# Mutating a minibinder against a nuclear transport factor 2 family protein

The target was a nuclear transport factor 2 family protein from Actinomycetes, or possibly one domain of it: MIVDEPNQLPYGGVHQGREVFVRSVLGAMMGYADVASTAAEVFEGPAGVIGTLTGALTAHTTGEEFPLTMVEIHQVEDGTVRKIDVYTKNPHELAEFYARAEAGTR

The starting design was a 74-residue minibinder: MSAAKEILEAGYDLLIGEITIKEFAEIVSKYVKTKEQKAALKAIRDMVKRGGDKNPNSKAEVKELYSLILKLIQ

Here is the predicted structure of the unmutated complex.
């Protein structure tokens, strides 16, 4: 399993393996904020299974909200997901949000 | 701690074939609260009734399961 996240994010870059994904991506993504979805759509196409998500992040300690808009492209081989390519709207602003959320825990 | 984190961890294990559809339903059942989440869990259990306790084995199943995972975290 490969996950490719925007480089600007604290969990950015290419992650190989389930364990790395759980620890480095999910842990970092939700370590300082809660995620909530307000809308989601899922499509099937030649590139795989594509999801769009609109929602918000809420920083645990400060309560700051950040609007989250993202697309995930799941590459399916032999009936299971092998790679996830992640695209996040406004990735620099999102990285700054995470920096503020982390600073609020100090 | 976070229900969304636990659901997403289990959801990605499901989509990559590390756990079965029934195993996923069992894990997430303790986090469902809303009517929409309960409906999503019922849909997952109906998939098990139709196809048995298995891993996802088609793009169509991956699409359906991913949609249900997203409903579980709303």
């Amino acid at each position: 399993m490969i996950v490719d996240e925007p480089n600007q994010l604290p969990y950015g870059g290419v992650h190989q393996g389930r364990e790395v994904f759980v620890r480095s991506v999910l842990g970092a993504m939700m370590g300082y904020a809660d995620v909530a979805s307000t809308a989601a759509e899922v499509f099937e196409g030649p590139a795989g299974v594509i999801g769009t998500l609109t929602g918000a992040l809420t920083a645990h300690t400060t309560g700051e909200e950040f609007p989250l808009t993202m697309v995930e492209i799941h590459q399916v081989e032999d009936g299971t997901v092998r790679k996830i390519d992640v695209y996040t709207k406004n990735p620099h602003e999102l990285a700054e949000f995470y920096a503020r959320a982390e600073a609020g825990t100090r | 701690m976070s229900a969304a984190k636990e659901i997403l961890e289990a959801g990605y294990d499901l989509l990559i074939g590390e756990i079965t559809i029934k195993e996923f339903a069992e894990i997430v059942s303790k986090y469902v609260k809303t009517k929409e989440q309960k409906a999503a869990l019922k849909a997952i259990r109906d998939m098990v009734k139709r196809g048995g306790d298995k891993n996802p084995n088609s793009k169509a199943e991956v699409k359906e399961l991913y949609s249900l995972i997203l409903k579980l975290i709303q």

The site spanned a helical region of the target and a neighbouring stretch of strands. Binder helix 1 ran along target R18, F21, V22, L26 and M30, a largely nonpolar surface with a positive charge at one end. Binder helix 4 lay across the strands, where nonpolar target residues such as V42, V49 and V76 sat among the polar E44, E72 and H74.

Every structure here was computed, and every binding outcome was inferred from those models rather than measured. Each mutant was made from, and compared with, the best design so far, called the parent. All mutations were in the binder, and target residues are identified as such.

## Helix 1 and the middle of helix 4

K5Q was predicted to strengthen binding. K5, early in helix 1, rested against target M30, and glutamine kept that contact. A neutral amide may suit the neighbourhood of a methionine better than a charged amine does, but the contacts alone did not explain the gain. This mutant became the parent.

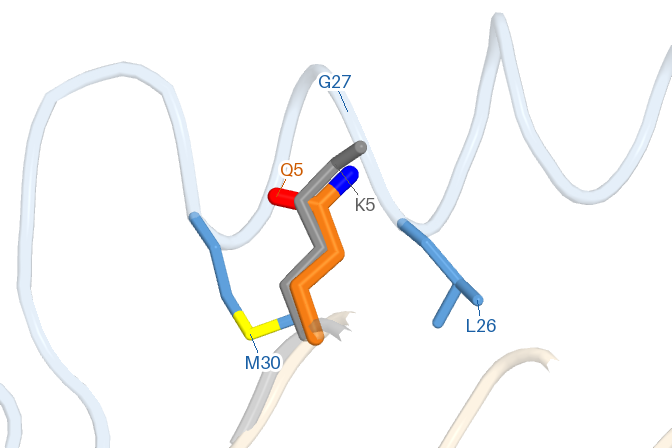
K5Q beside target L26, G27 and M30, with the old side chain in gray, the new one in orange and the target residues in blue. Here and below, any dashes link polar atoms that lie close in one sampled model; only those that persist from model to model count as bonds in the text.

Y66K was predicted to leave binding about unchanged. In helix 4, Y66 touched target V42, G51 and H74 and formed a hydrogen bond with target E72. Lysine gave up target G51 but made a salt bridge to target E72 and a hydrogen bond to target H74. Among other shifts, binder Y12 lost its own hydrogen bond to target E72, so gains and losses may have cancelled. The parent kept its tyrosine.

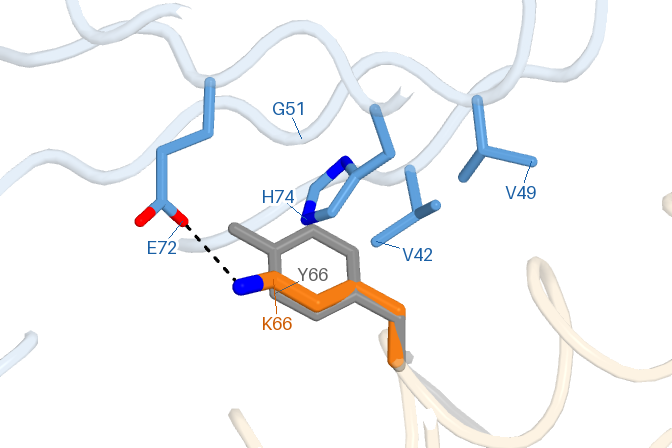
Y66K among target V42, V49, G51, E72 and H74.

Q5K+I16V+K59R was predicted to weaken binding greatly. Q5K undid the earlier helpful mutation. At the end of helix 1, I16 had reached target M1, R18 and V81, whereas the shorter valine reached only M1. In helix 4, R59 kept the lysine's hydrogen bond to the backbone of target G45 but lost contact with target V49, and binder V62 also parted from target V81. Thinner nonpolar packing plausibly added to the cost of the reversal, although the effects of I16V and K59R could not be separated. None of these mutations was kept.

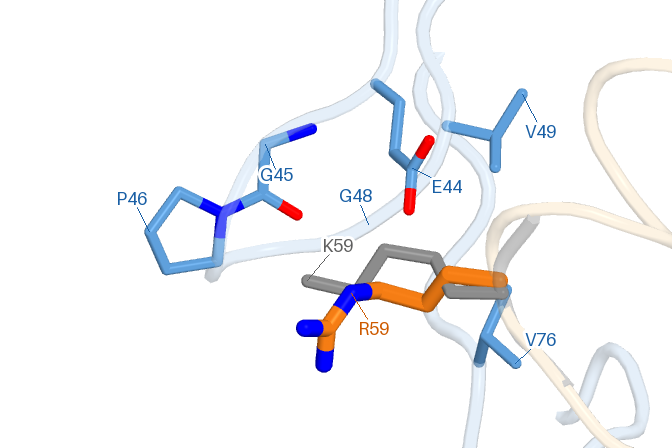
K59R with target E44, G45, P46, G48, V49 and V76.

L15S+G17T+Y66Q was predicted to be very harmful. In the parent, L15 lay against target V81 and shared a backbone hydrogen bond with it, loop residue G17 grazed target T80, and Y66 bonded to target E72. The mutant could not be placed on the target with confidence, so it had no reliable contacts to compare. Any of the three mutations could have contributed, and the parent stayed as it was.

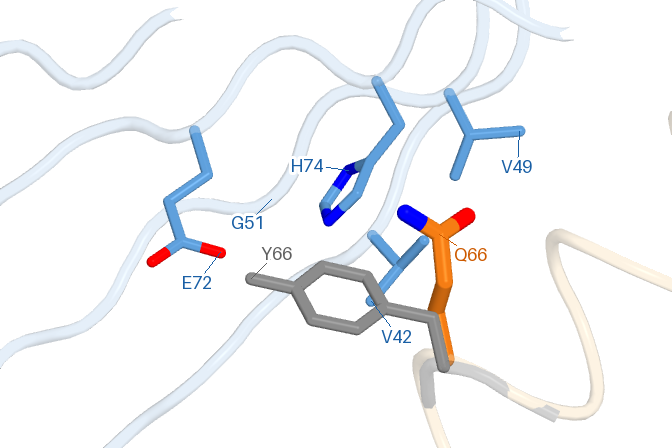
Y66Q near target V42, E72 and H74, with the mutant laid onto the parent's pose.

A3D+N55K+Y66K was predicted to strengthen binding. Neither position 3 in helix 1 nor position 55 in a loop had a steady target contact before or after. K66 again replaced the tyrosine's hydrogen bond to target E72 with a salt bridge and added a hydrogen bond to target H74, but this time Y12 kept its bond to target E72. Lysine plausibly suited this spot because its hydrocarbon stem could lie on target V42 while its amine met the acid. Since Y66K alone had been neutral, the credit belonged to the combination, and all three mutations entered the parent.

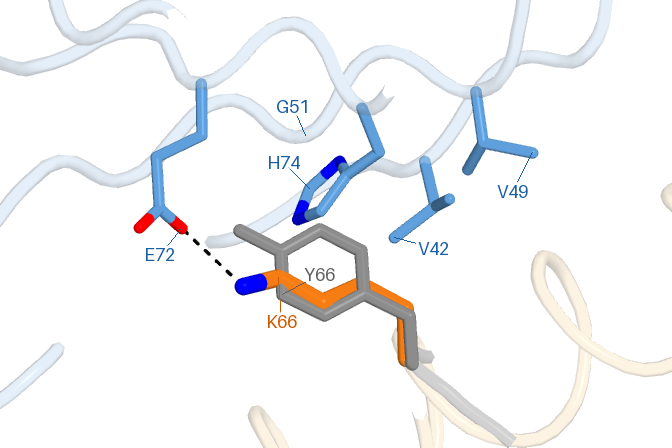
Y66K, as part of A3D+N55K+Y66K, with target V42, V49, G51, E72 and H74.

## The loops and the binder's C-terminus

For G17P, the prediction was weaker binding. Glycine, in the loop after helix 1, only brushed target T80, while proline made fuller contact with it. However, the neighbouring helix changed its contacts: Y12 gained target M1 and R18 but lost target L26 and its hydrogen bond to target E72, and I16 lost target R18. Proline restricts the backbone far more than glycine does, which may have disturbed the seating of helix 1. G17 was retained.

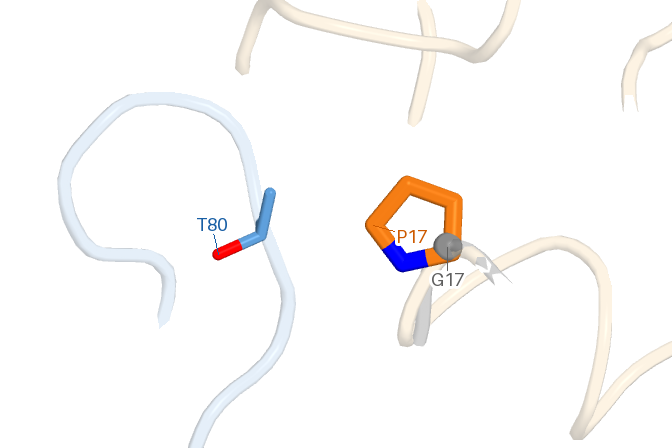
G17P next to target T80.

Q74T was predicted to be harmless, though no improvement. Both glutamine and threonine at the binder's C-terminus touched target S37. Neighbouring I73 gained a contact and a backbone hydrogen bond with the same serine, showing that an added bond need not bring a predicted benefit. The mutation was not carried forward.

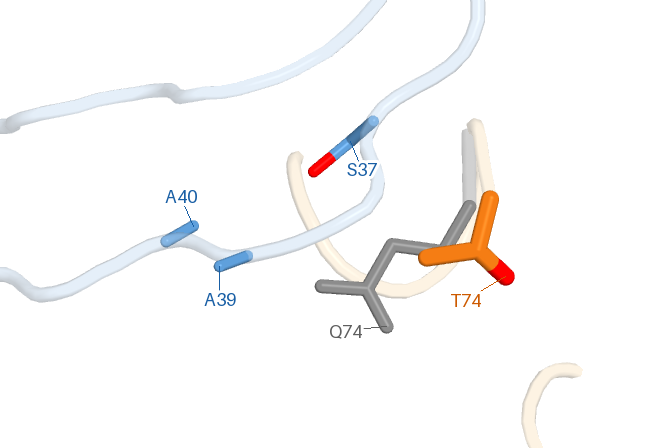
Q74T alongside target S37, A39 and A40.

P56L made little difference to predicted binding. Proline and leucine alike only skimmed target G79 and T80, so the new hydrophobic side chain apparently found little surface to cover. Elsewhere, Y12 gained target M1 and I16 lost target V81. The parent kept P56.

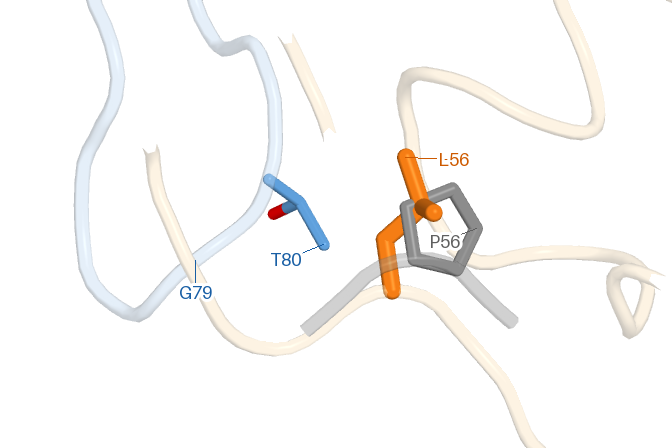
P56L near target G79 and T80.

## Around target R18, E44 and V76

D13H was predicted to be harmful. D13 in helix 1 lay against target R18 and formed a salt bridge with it. Histidine, which is usually uncharged, lost both interactions and made only glancing contact with target V22. Binder E18 took up a salt bridge with target R18, but this apparently did not compensate, suggesting that the placement of the acid mattered as well as its charge. D13 stayed.

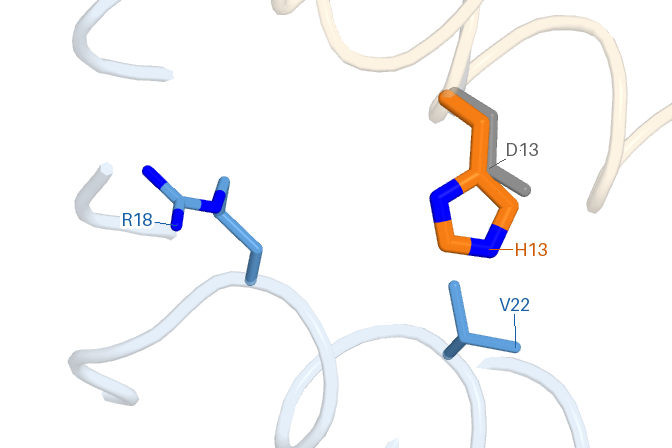
D13H with target R18 and V22.

K59F was predicted to weaken binding severely. In this parent, K59 ran along target E44, G48 and V76 and donated a hydrogen bond to the backbone of target G45. With phenylalanine, the model gave no trustworthy bound arrangement. A broad, rigid ring may not have fitted where a slender, flexible chain had, although no new contacts were available to confirm this. The mutation was dropped.

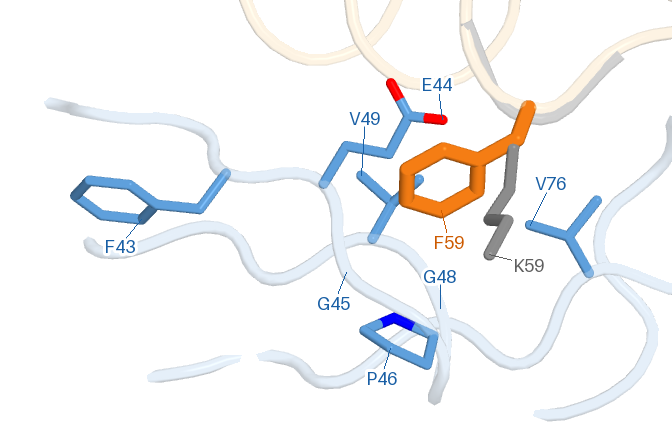
K59F near target E44, G45, G48, V49 and V76, with the mutant superimposed on the parent's pose.

K63I was predicted to be helpful. Both side chains at this helix 4 position touched target V42, F43, E44 and V49, so the partners stayed the same while the chemistry changed. Isoleucine probably suited the valine-rich patch better, covering it without the cost of drawing a charge away from water. Helix 1 adjusted too: E9 gained a salt bridge with target R18, Q5 and L8 replaced E9 and Y12 against target L26, and L8 left target M30. Part of the gain may therefore have been indirect. This mutant became the parent.

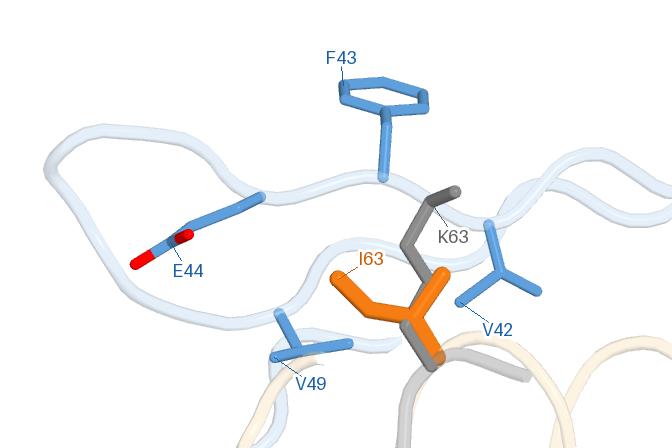
K63I against target V42, F43, E44 and V49.

With G17Y, binding was predicted to weaken greatly. G17 had made only marginal contact with target T80, yet the tyrosine mutant could not be positioned reliably on the target. Together with G17P, this suggested that the loop needed glycine's small size or its backbone freedom. A residue can matter even when it hardly meets the target. The parent was unchanged.

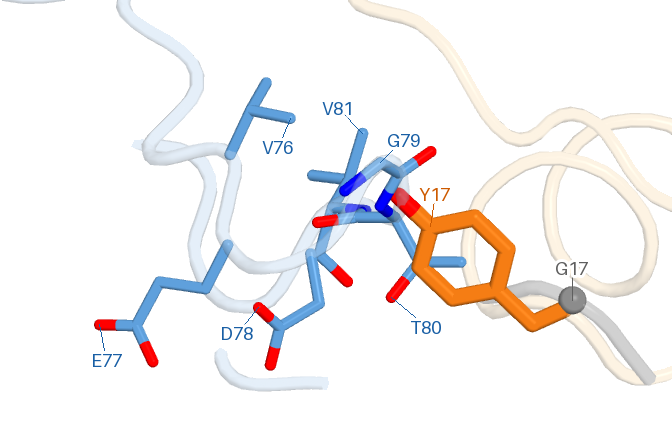
G17Y beside target residues V76 through V81, with the mutant laid onto the parent's pose.

K59A was predicted to be harmless. In the current parent, K59 formed a salt bridge with target E44 and touched target V49 and V76, all of which alanine scarcely reached. The lysine's interactions thus seemed to add little on balance, as is common for salt bridges near solvent. This also suggested that K59F had suffered from the added ring more than from the missing charge. With no gain from alanine, K59 remained.

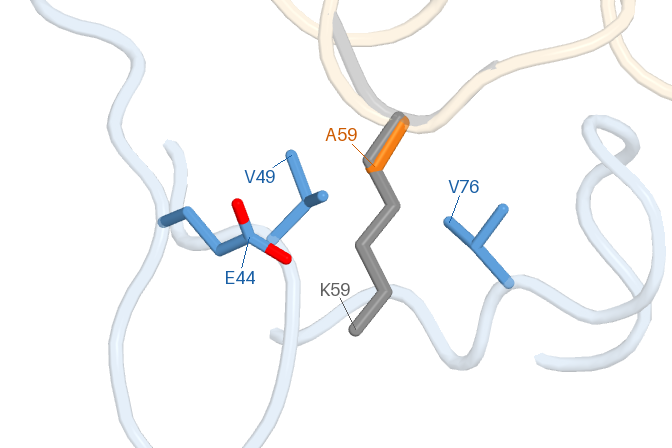
K59A with target E44, V49 and V76.

## The strand surface at target E72 and H74

K66N was predicted to be very harmful. Asparagine kept the contact with target V42 and a hydrogen bond to target H74, but it lost the packing against that histidine and the salt bridge to target E72. Helix 1 also shifted, and E9 lost its salt bridge with target R18. A short, neutral side chain probably could not replace the reach and charge of K66, which was retained.

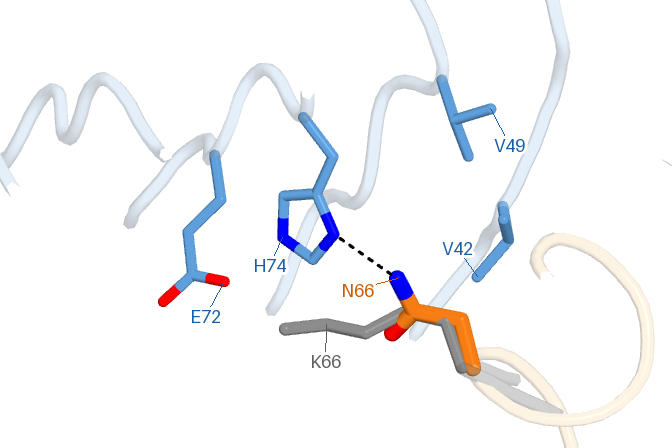
K66N among target V42, V49, E72 and H74.

K66Y, a return to the starting residue, was predicted to weaken binding sharply. Tyrosine recovered its contact with target G51 and its hydrogen bond to target E72, at the expense of the lysine's salt bridge and its hydrogen bond to target H74. Helix 1 shifted just as it had with K66N, again separating E9 from target R18. Tyrosine and lysine had been about equal in an earlier parent, so the preference seemed to depend on the mutations acquired since. K66 stayed, and the comparison showed why a neutral result in one background may not hold in another.

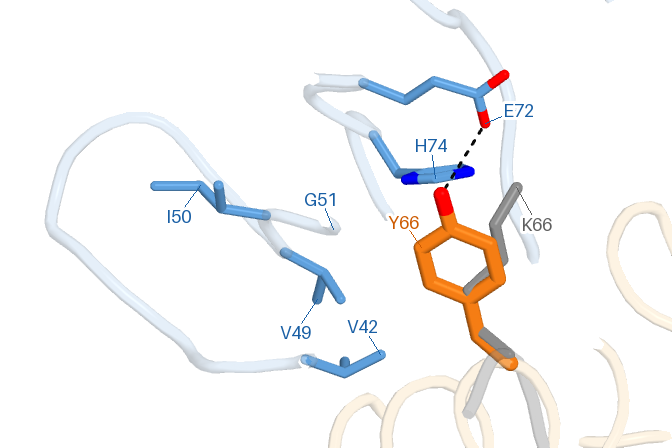
K66Y with target V42, V49, G51, E72 and H74.

## Helix 1 along the target's helical face

A4I left predicted binding essentially unchanged. Alanine sat at the fringe of target M30 and V35, and the larger isoleucine engaged them no more closely. Farther away, L70 lost target L53, and Q74 replaced I73 against target S37. Extra nonpolar bulk seemed to offer nothing here, and A4 was kept.

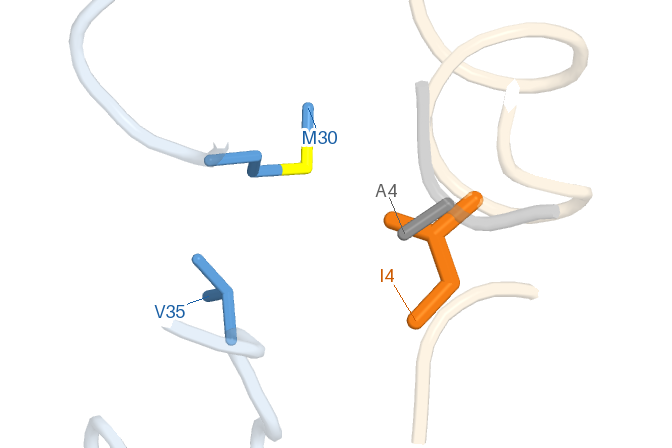
A4I near target M30 and V35.

E9D was predicted to weaken binding. Aspartate preserved both the salt bridge with target R18 and the contact with target V22, so the local contacts did not explain the loss. Elsewhere, L8 gained target M30, while Q5 lost target L26 and L70 lost target L53. Reaching the arginine with a shorter side chain may have drawn the binder into a poorer position. The parent kept E9.

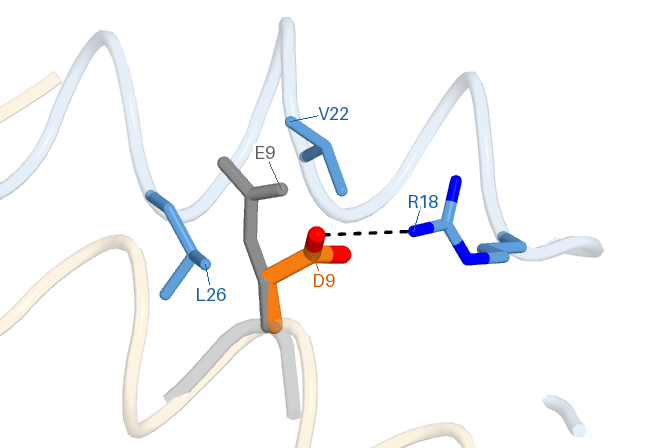
E9D beside target R18, V22 and L26.

## The whole interface

The best design carried A3D+K5Q+N55K+K63I+Y66K. It was predicted to bind far more strongly than the starting design, and its interface was modelled with confidence.

Its sequence was: MSDAQEILEAGYDLLIGEITIKEFAEIVSKYVKTKEQKAALKAIRDMVKRGGDKKPNSKAEVIELKSLILKLIQ

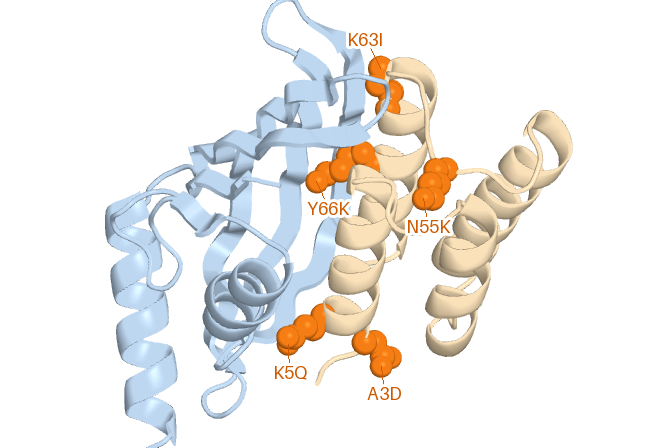
The final complex, with the target in pale blue, the binder in pale orange and the side chains that differ from the start as orange spheres.

On helix 1, the predictions favored acids facing target R18, with glutamate preferred to aspartate at position 9 and aspartate to histidine at 13. They also favored glutamine over lysine at position 5, beside target M30. L8, Y12, L15 and I16 supplied packing, with Y12 hydrogen bonding to the backbone of target M1, G17 and R18, and L15 sharing a backbone hydrogen bond with target V81. None of those four binder residues was mutated alone, so their roles rested on modelled contacts.

On helix 4, the predictions favored nonpolar isoleucine at position 63, over target V42 and V49, and, in the final background, a long, positive lysine at 66 to meet target E72 and H74. V62, S67 and L70 extended the packing along the strands, while position 59 accepted either lysine or alanine. The mutations tried at peripheral positions 4, 56 and 74 made little difference. The predictions argued against replacing binder G17, putting an aromatic ring at 59, shortening E9, removing the charge at 13, or exchanging K66 for a neutral residue once the other mutations were in place.